The target was a GAF domain-containing protein.

Target sequence: MDKNTFYQSLNQQAQGLISGETNVIANMANISALLFMSLEHINWAGFYLVDSDSELVLGPFQGKPACIRIPMGKGVCGTAAALDETQLIADVHQFDGHIACDAASNSEIVIPVHKSGKVVAVLDIDSPQLSRFDLEDQQGLEALIRLFEQQL

Starting minibinder sequence: SIRAEVAGMPADEAVATITQEIAGLDAANTDDGSGDGAVDELIEEMISVLEELLAAAIASGDDSDSAILLKAMIRNLLRYLRKKRRKRRAAQ

Structure prediction before any mutation:
Amino acid sequence: MDKNTFYQSLNQQAQGLISGETNVIANMANISALLFMSLEHINWAGFYLVDSDSELVLGPFQGKPACIRIPMGKGVCGTAAALDETQLIADVHQFDGHIACDAASNSEIVIPVHKSGKVVAVLDIDSPQLSRFDLEDQQGLEALIRLFEQQL
Amino acid sequence: SIRAEVAGMPADEAVATITQEIAGLDAANTDDGSGDGAVDELIEEMISVLEELLAAAIASGDDSDSAILLKAMIRNLLRYLRKKRRKRRAAQ
Repeated sequence: MDKNTFYQSLNQQAQGLISGETNVIANMANISALLFMSLEHINWAGFYLVDSDSELVLGPFQGKPACIRIPMGKGVCGTAAALDETQLIADVHQFDGHIACDAASNSEIVIPVHKSGKVVAVLDIDSPQLSRFDLEDQQGLEALIRLFEQQL
Repeated sequence: SIRAEVAGMPADEAVATITQEIAGLDAANTDDGSGDGAVDELIEEMISVLEELLAAAIASGDDSDSAILLKAMIRNLLRYLRKKRRKRRAAQ
């Protein structure tokens, strides 16, 4: 199955899971579970929440225990939140200021989540493979986040 | 009818079709009881179809990940449609 068809199906499944539910924790939990069960070759999927101007805090996730707090502007997650830009990282060991919460992770994608025009969280997905995520993954995952944002 | 549209579909396709139909009802802002009885009939028909799909999924005994996901989707859609039905009835 090509990635475009895969993400169209995944987005439909996400919509079915979250339709009509406004509780952010519940929807983040089920989105994390859906991603973790559906994407091959990942080892973490979840959210970090903007807790203050200076920090992200760990939200709902699937995978091994992770860093609880990440400084804004630091690491891949902190950079995505501070710049309000998706970070598509082929090799985390070449990212300046990488925060290594799990040494098994080699590539990562982090996507900002908005409420009322402000970044309120990031979606973070890690893989033990280099270059696991490409522009088709980014497009499909950003579409999923746009669906989620409609419920906020 | 939504029942005729999904007849013969695999369960996952039927659920996807109903999910899209619900999105269309939401875009039309149908919570306030406005419109004719066709909206209410559509809601009842979708509930009926989803109840049958859930019963069949449970009866199959399939405990695969895809079956678990399908049942979770159906249960949430039923919860949502039943809530929408209650809101429409209260507004009428």

All structures and effects on binding described here were computed rather than measured, and may be mistaken.

The first step made the replacement Y80->H in binder helix 4, where the tyrosine had rested against target G20. Predicted binding was much stronger. The histidine lay against the target's loop residues S19 and G20 and hydrogen-bonded to S19, suggesting that a smaller polar ring suited this loop. Elsewhere, binder Q20 settled against target Q12, while binder M73 left target G16 and binder R79 lost its bond to the target S19 backbone. This variant became the template, the design on which further replacements were made.

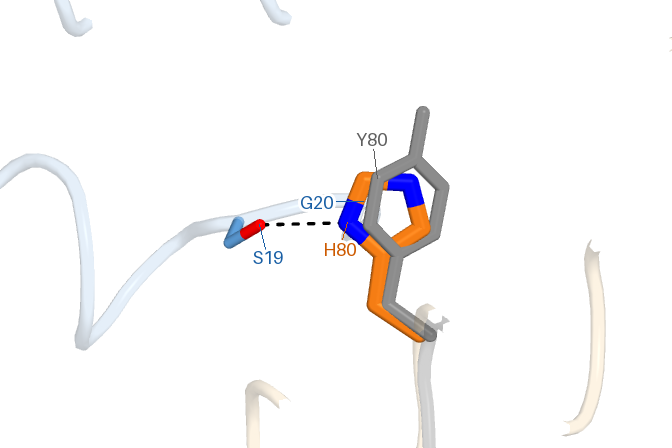
Y80->H beside target S19 and G20, with the old side chain in gray, the new one in orange and target residues in blue. Only one of the repeated predictions is pictured each time, with dashes for its possible hydrogen bonds; the discussion ignores those that don't recur across predictions.

The second step combined T19->L/I22->Y/M73->R. In helix 2, binder T19 had contacted target Q15 and I22 had grazed target S19; in helix 4, M73 had leaned on target Q13 and L17. The modelled interface deteriorated sharply, and no reliable bound arrangement emerged. A charge beside the hydrophobic target L17 may have been costly, but the three effects could not be separated.

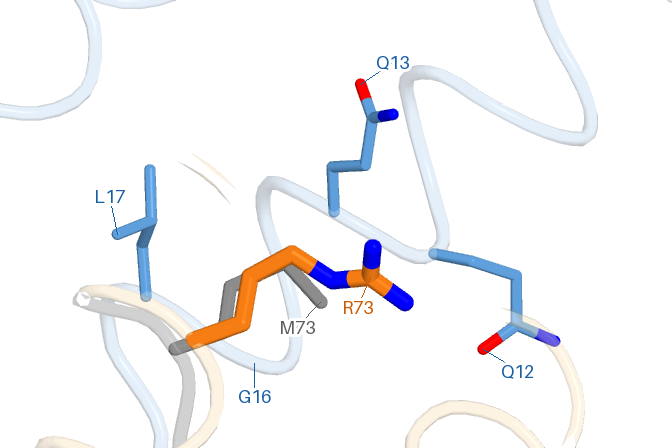
M73->R, overlaid on the template's pose, near target Q12, Q13, G16 and L17.

Next came S66->Q, at a helix 4 serine with no lasting target contact. Predicted binding was essentially unchanged, and the template was kept. The longer glutamine only brushed target Q13 and M37, apparently too lightly to matter.

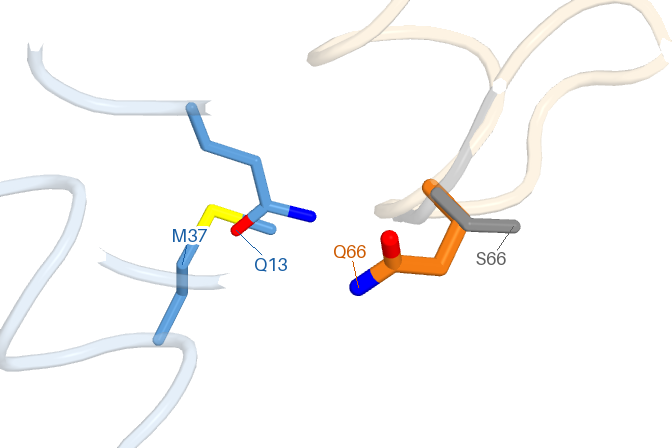
S66->Q with target Q13 and M37.

In the fourth step, R79->H/H80->T altered the arginine that formed a salt bridge with target E21 and the histidine lying against target S19 and G20. The pair was predicted to impair binding severely. Binder H79 made no persistent contact, T80 hydrogen-bonded to the target S19 backbone, and binder Q20 no longer rested on target Q12. Losing the charge pair plausibly contributed, since histidine is shorter than arginine and usually neutral.

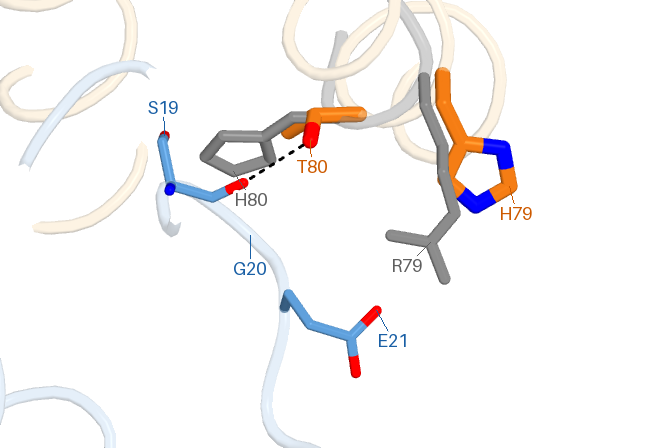
R79->H/H80->T beside target S19, G20 and E21.

The replacement A72->Y enlarged a helix 4 residue that had just reached target L17. The modelled interaction got weaker. Despite its size, the tyrosine also merely skimmed L17, so the contacts did not explain the loss.

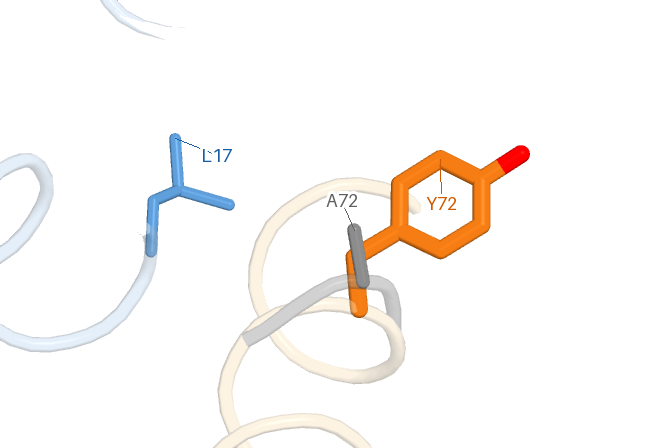
A72->Y next to target L17.

The sixth step was A23->Y/H80->T. Binder A23, in helix 2, had lightly touched target Q15, while H80 had engaged target S19 and G20. The modelled interaction stayed about level, leaving the template in place. Binder Y23 lay against target Q15 and S19 and hydrogen-bonded to the Q15 backbone; T80 bonded to the target S19 backbone and contacted G20. The tyrosine's gains may have offset the loss of histidine, although neither replacement was tried alone.

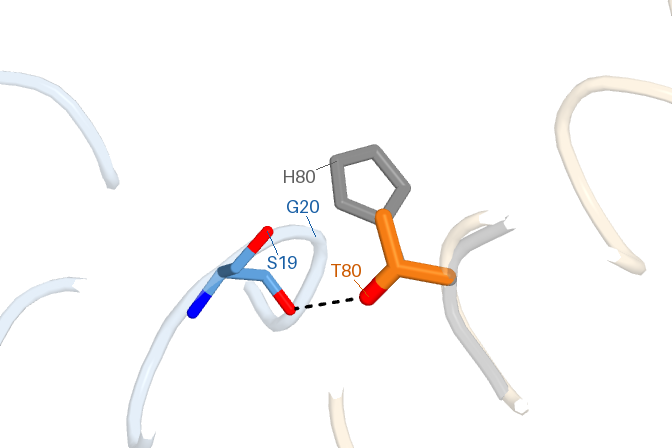
H80->T with target S19 and G20.

With A72->V/N76->H, the next step changed the alanine near target L17 and a helix 4 asparagine that hydrogen-bonded to the backbone of target G16, L17 and S19. Predicted binding was far weaker, and the binder could not be placed with confidence. An asparagine amide both donates and accepts hydrogen bonds, and a histidine ring probably could not match its geometry, though the valine may have shared the blame.

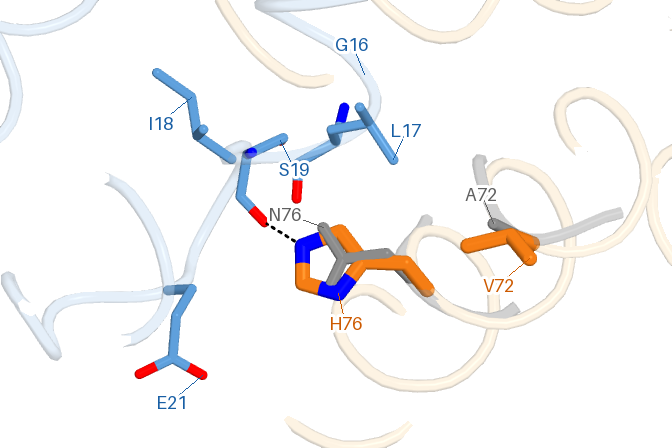
A72->V/N76->H near target G16, L17, I18, S19 and E21.

The eighth step, A72->V/L77->I/K83->T, involved three helix 4 residues with glancing contacts: A72 with target L17, L77 with target G16 and S19, and K83 with target G20. The modelled interface deteriorated. Binder V72 remained marginal, I77 pressed against target G16, and T83 had no regular partner. Binder L69 also lost its hydrophobic contact with target L17, which might have outweighed any gain.

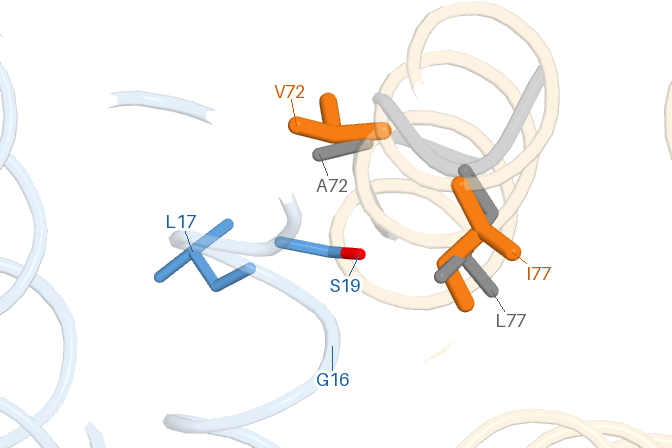
A72->V/L77->I beside target G16, L17 and S19.

The single replacement M73->N put a short polar side chain where methionine had covered target Q13 and L17. It was predicted to impair binding greatly. The asparagine contacted target Q13, G16 and L17 and even hydrogen-bonded to the Q13 backbone. However, binder L69 lost target Q13 and L17 and, along with binder I68, met target M37. This patch seemed to need a nonpolar partner more than an extra hydrogen bond, perhaps because burying an amide strips it of water.

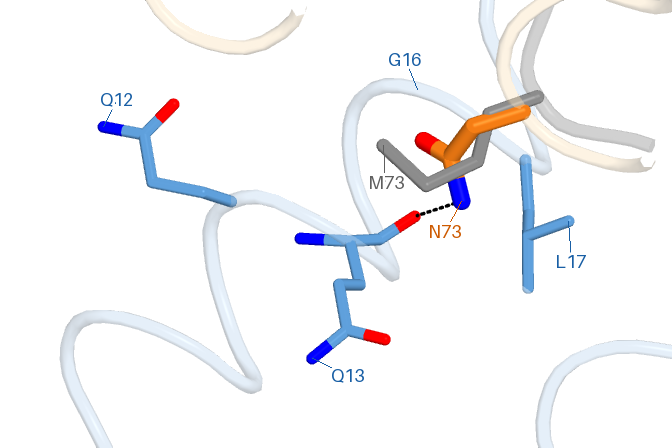
M73->N among target Q12, Q13, G16 and L17.

The tenth step introduced Q20->M/L77->I/R79->N. Binder Q20, in helix 2, had hydrogen-bonded to target Q12 and Q15, L77 had grazed target G16 and S19, and R79 had paired with target E21. Predicted binding was weaker. Although I77 again sat against target G16, binder M20 scarcely reached target Q15 and N79 found no stable contact. The lost polar interactions were a likely cause.

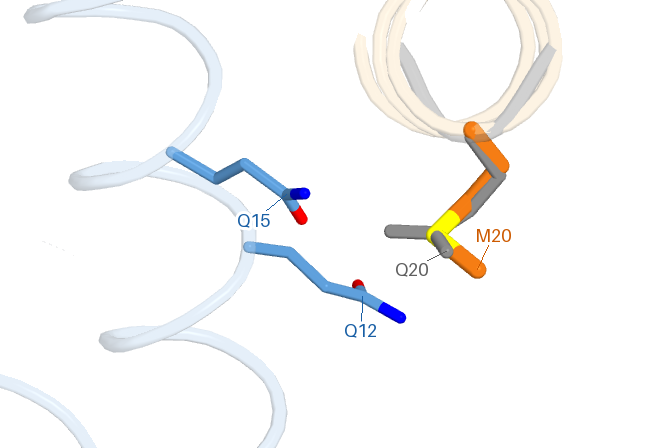
Q20->M with target Q12 and Q15.

Then R79->F/K83->T removed two positive charges, one paired with target E21 and the other at the edge of target G20. The modelled interaction got weaker. Neither new residue held on to the target, and binder Q20 ceased to rest against target Q12. The result again suggested a role for the salt bridge, without isolating it.

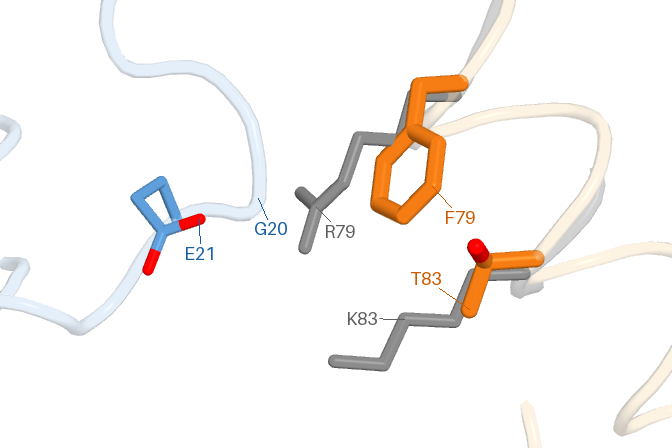
R79->F/K83->T near target G20 and E21.

The twelfth step made T19->V/Q20->E/M73->I. Binder T19 had touched target Q15, Q20 had bonded to target Q12 and Q15, and M73 had lain on target Q13 and L17. The modelled interface improved, and this variant became the template. Binder V19 and I73 kept their predecessors' contacts and each added target G16, while E20 retained the hydrogen bond to target Q12. Branched nonpolar side chains may have fitted the shallow space that glycine leaves on a helix, but no single replacement could be credited.

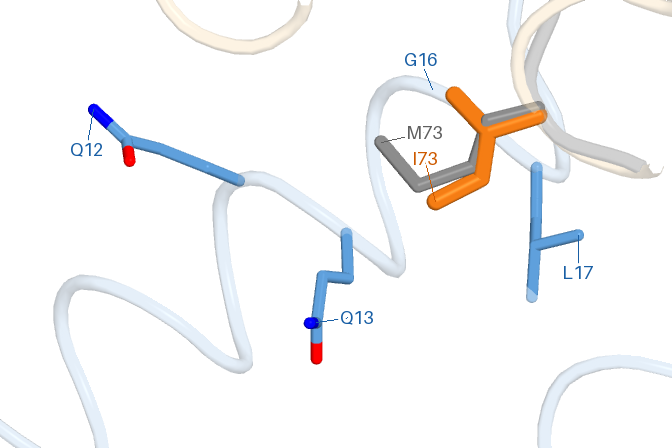
M73->I among target Q12, Q13, G16 and L17.

On that template, V19->T/S66->Q restored threonine where valine had met target Q15 and G16, and lengthened the unengaged serine. Together they were predicted to improve binding, and both were carried forward. Binder T19 contacted only target Q15, and Q66 now hydrogen-bonded to target Q13. Because S66->Q alone had been neutral earlier, either its value depended on the changed surroundings or the returning threonine contributed.

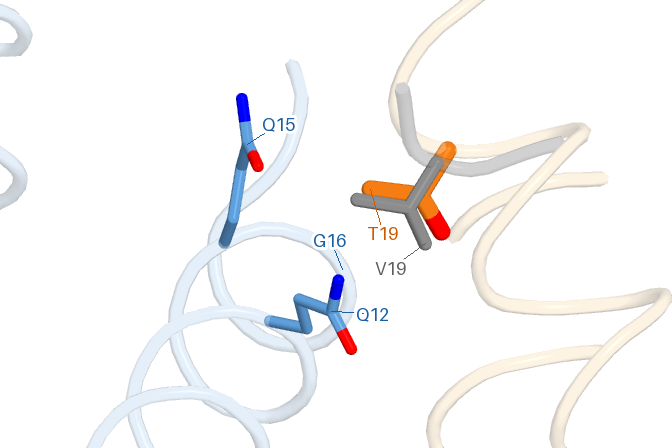
V19->T beside target Q12, Q15 and G16.

The fourteenth step, T19->R/Q66->T/R79->Y, changed the binder's partners for target Q15, Q13 and E21, respectively. The modelled interaction became much weaker, with no trustworthy placement from which to read contacts. Threonine was probably too short for the glutamine's bond, and tyrosine could not form a salt bridge, but the individual costs remained unknown.

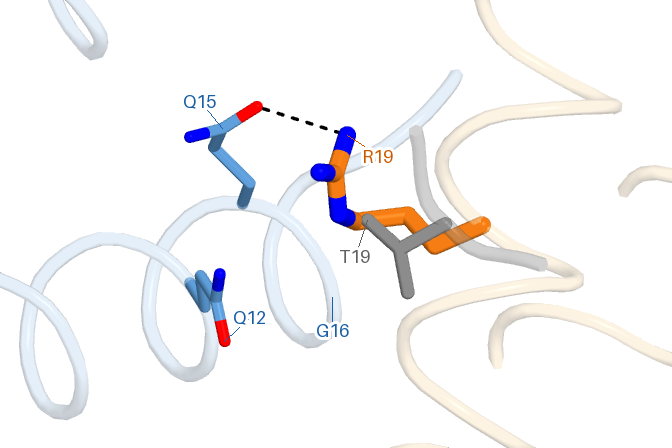
T19->R near target Q12, Q15 and G16.

In L77->Q/H80->V, the leucine had by now rested on target G16, and the histidine had bonded to target S19 and covered G20. Predicted binding was much weaker. Binder Q77 hydrogen-bonded to target S19 and the G16 backbone, but V80 hardly reached the loop, and binder Q66 lost its bond to target Q13. The new bonds apparently could not make up for the lost contacts.

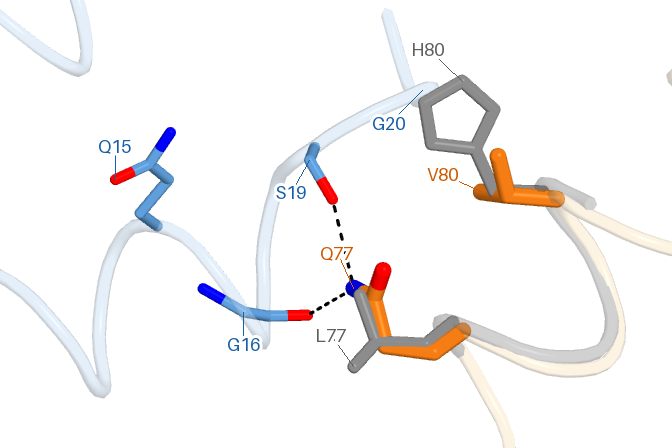
L77->Q/H80->V with target Q15, G16, S19 and G20.

The best design was the template from the thirteenth step. It carried Q20->E/S66->Q/M73->I/Y80->H, and its predicted binding was much stronger than that of the starting design, with a confidently modelled interface.

Final sequence: SIRAEVAGMPADEAVATITEEIAGLDAANTDDGSGDGAVDELIEEMISVLEELLAAAIASGDDSDQAILLKAIIRNLLRHLRKKRRKRRAAQ

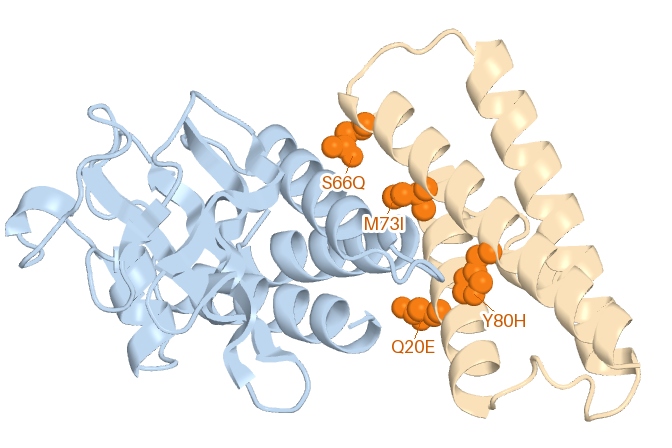
The final complex, with the target in pale blue, the binder in pale orange and side chains differing from the start as orange spheres.

Overall, the predictions favored a binder whose helix 4 offered a nonpolar core to the target's helices and polar groups to the adjoining loop. Binder L69, I73 and L77 together covered target Q13, G16, L17, L34 and M37. Around them, binder T19 met target Q15, D65 met target M37, and the Q66 amide bonded to target Q13. Toward the loop, the preferred binder residues were asparagine at 76 for backbone hydrogen bonds, a long positive side chain at 79 for target E21, and histidine at 80 for target S19 and G20.

Single replacements argued against a short polar residue at binder position 73 and against tyrosine at 72 or 80. Combined replacements suggested, less directly, avoiding a charge at 73, valine at 80, and the loss of binder N76 or R79.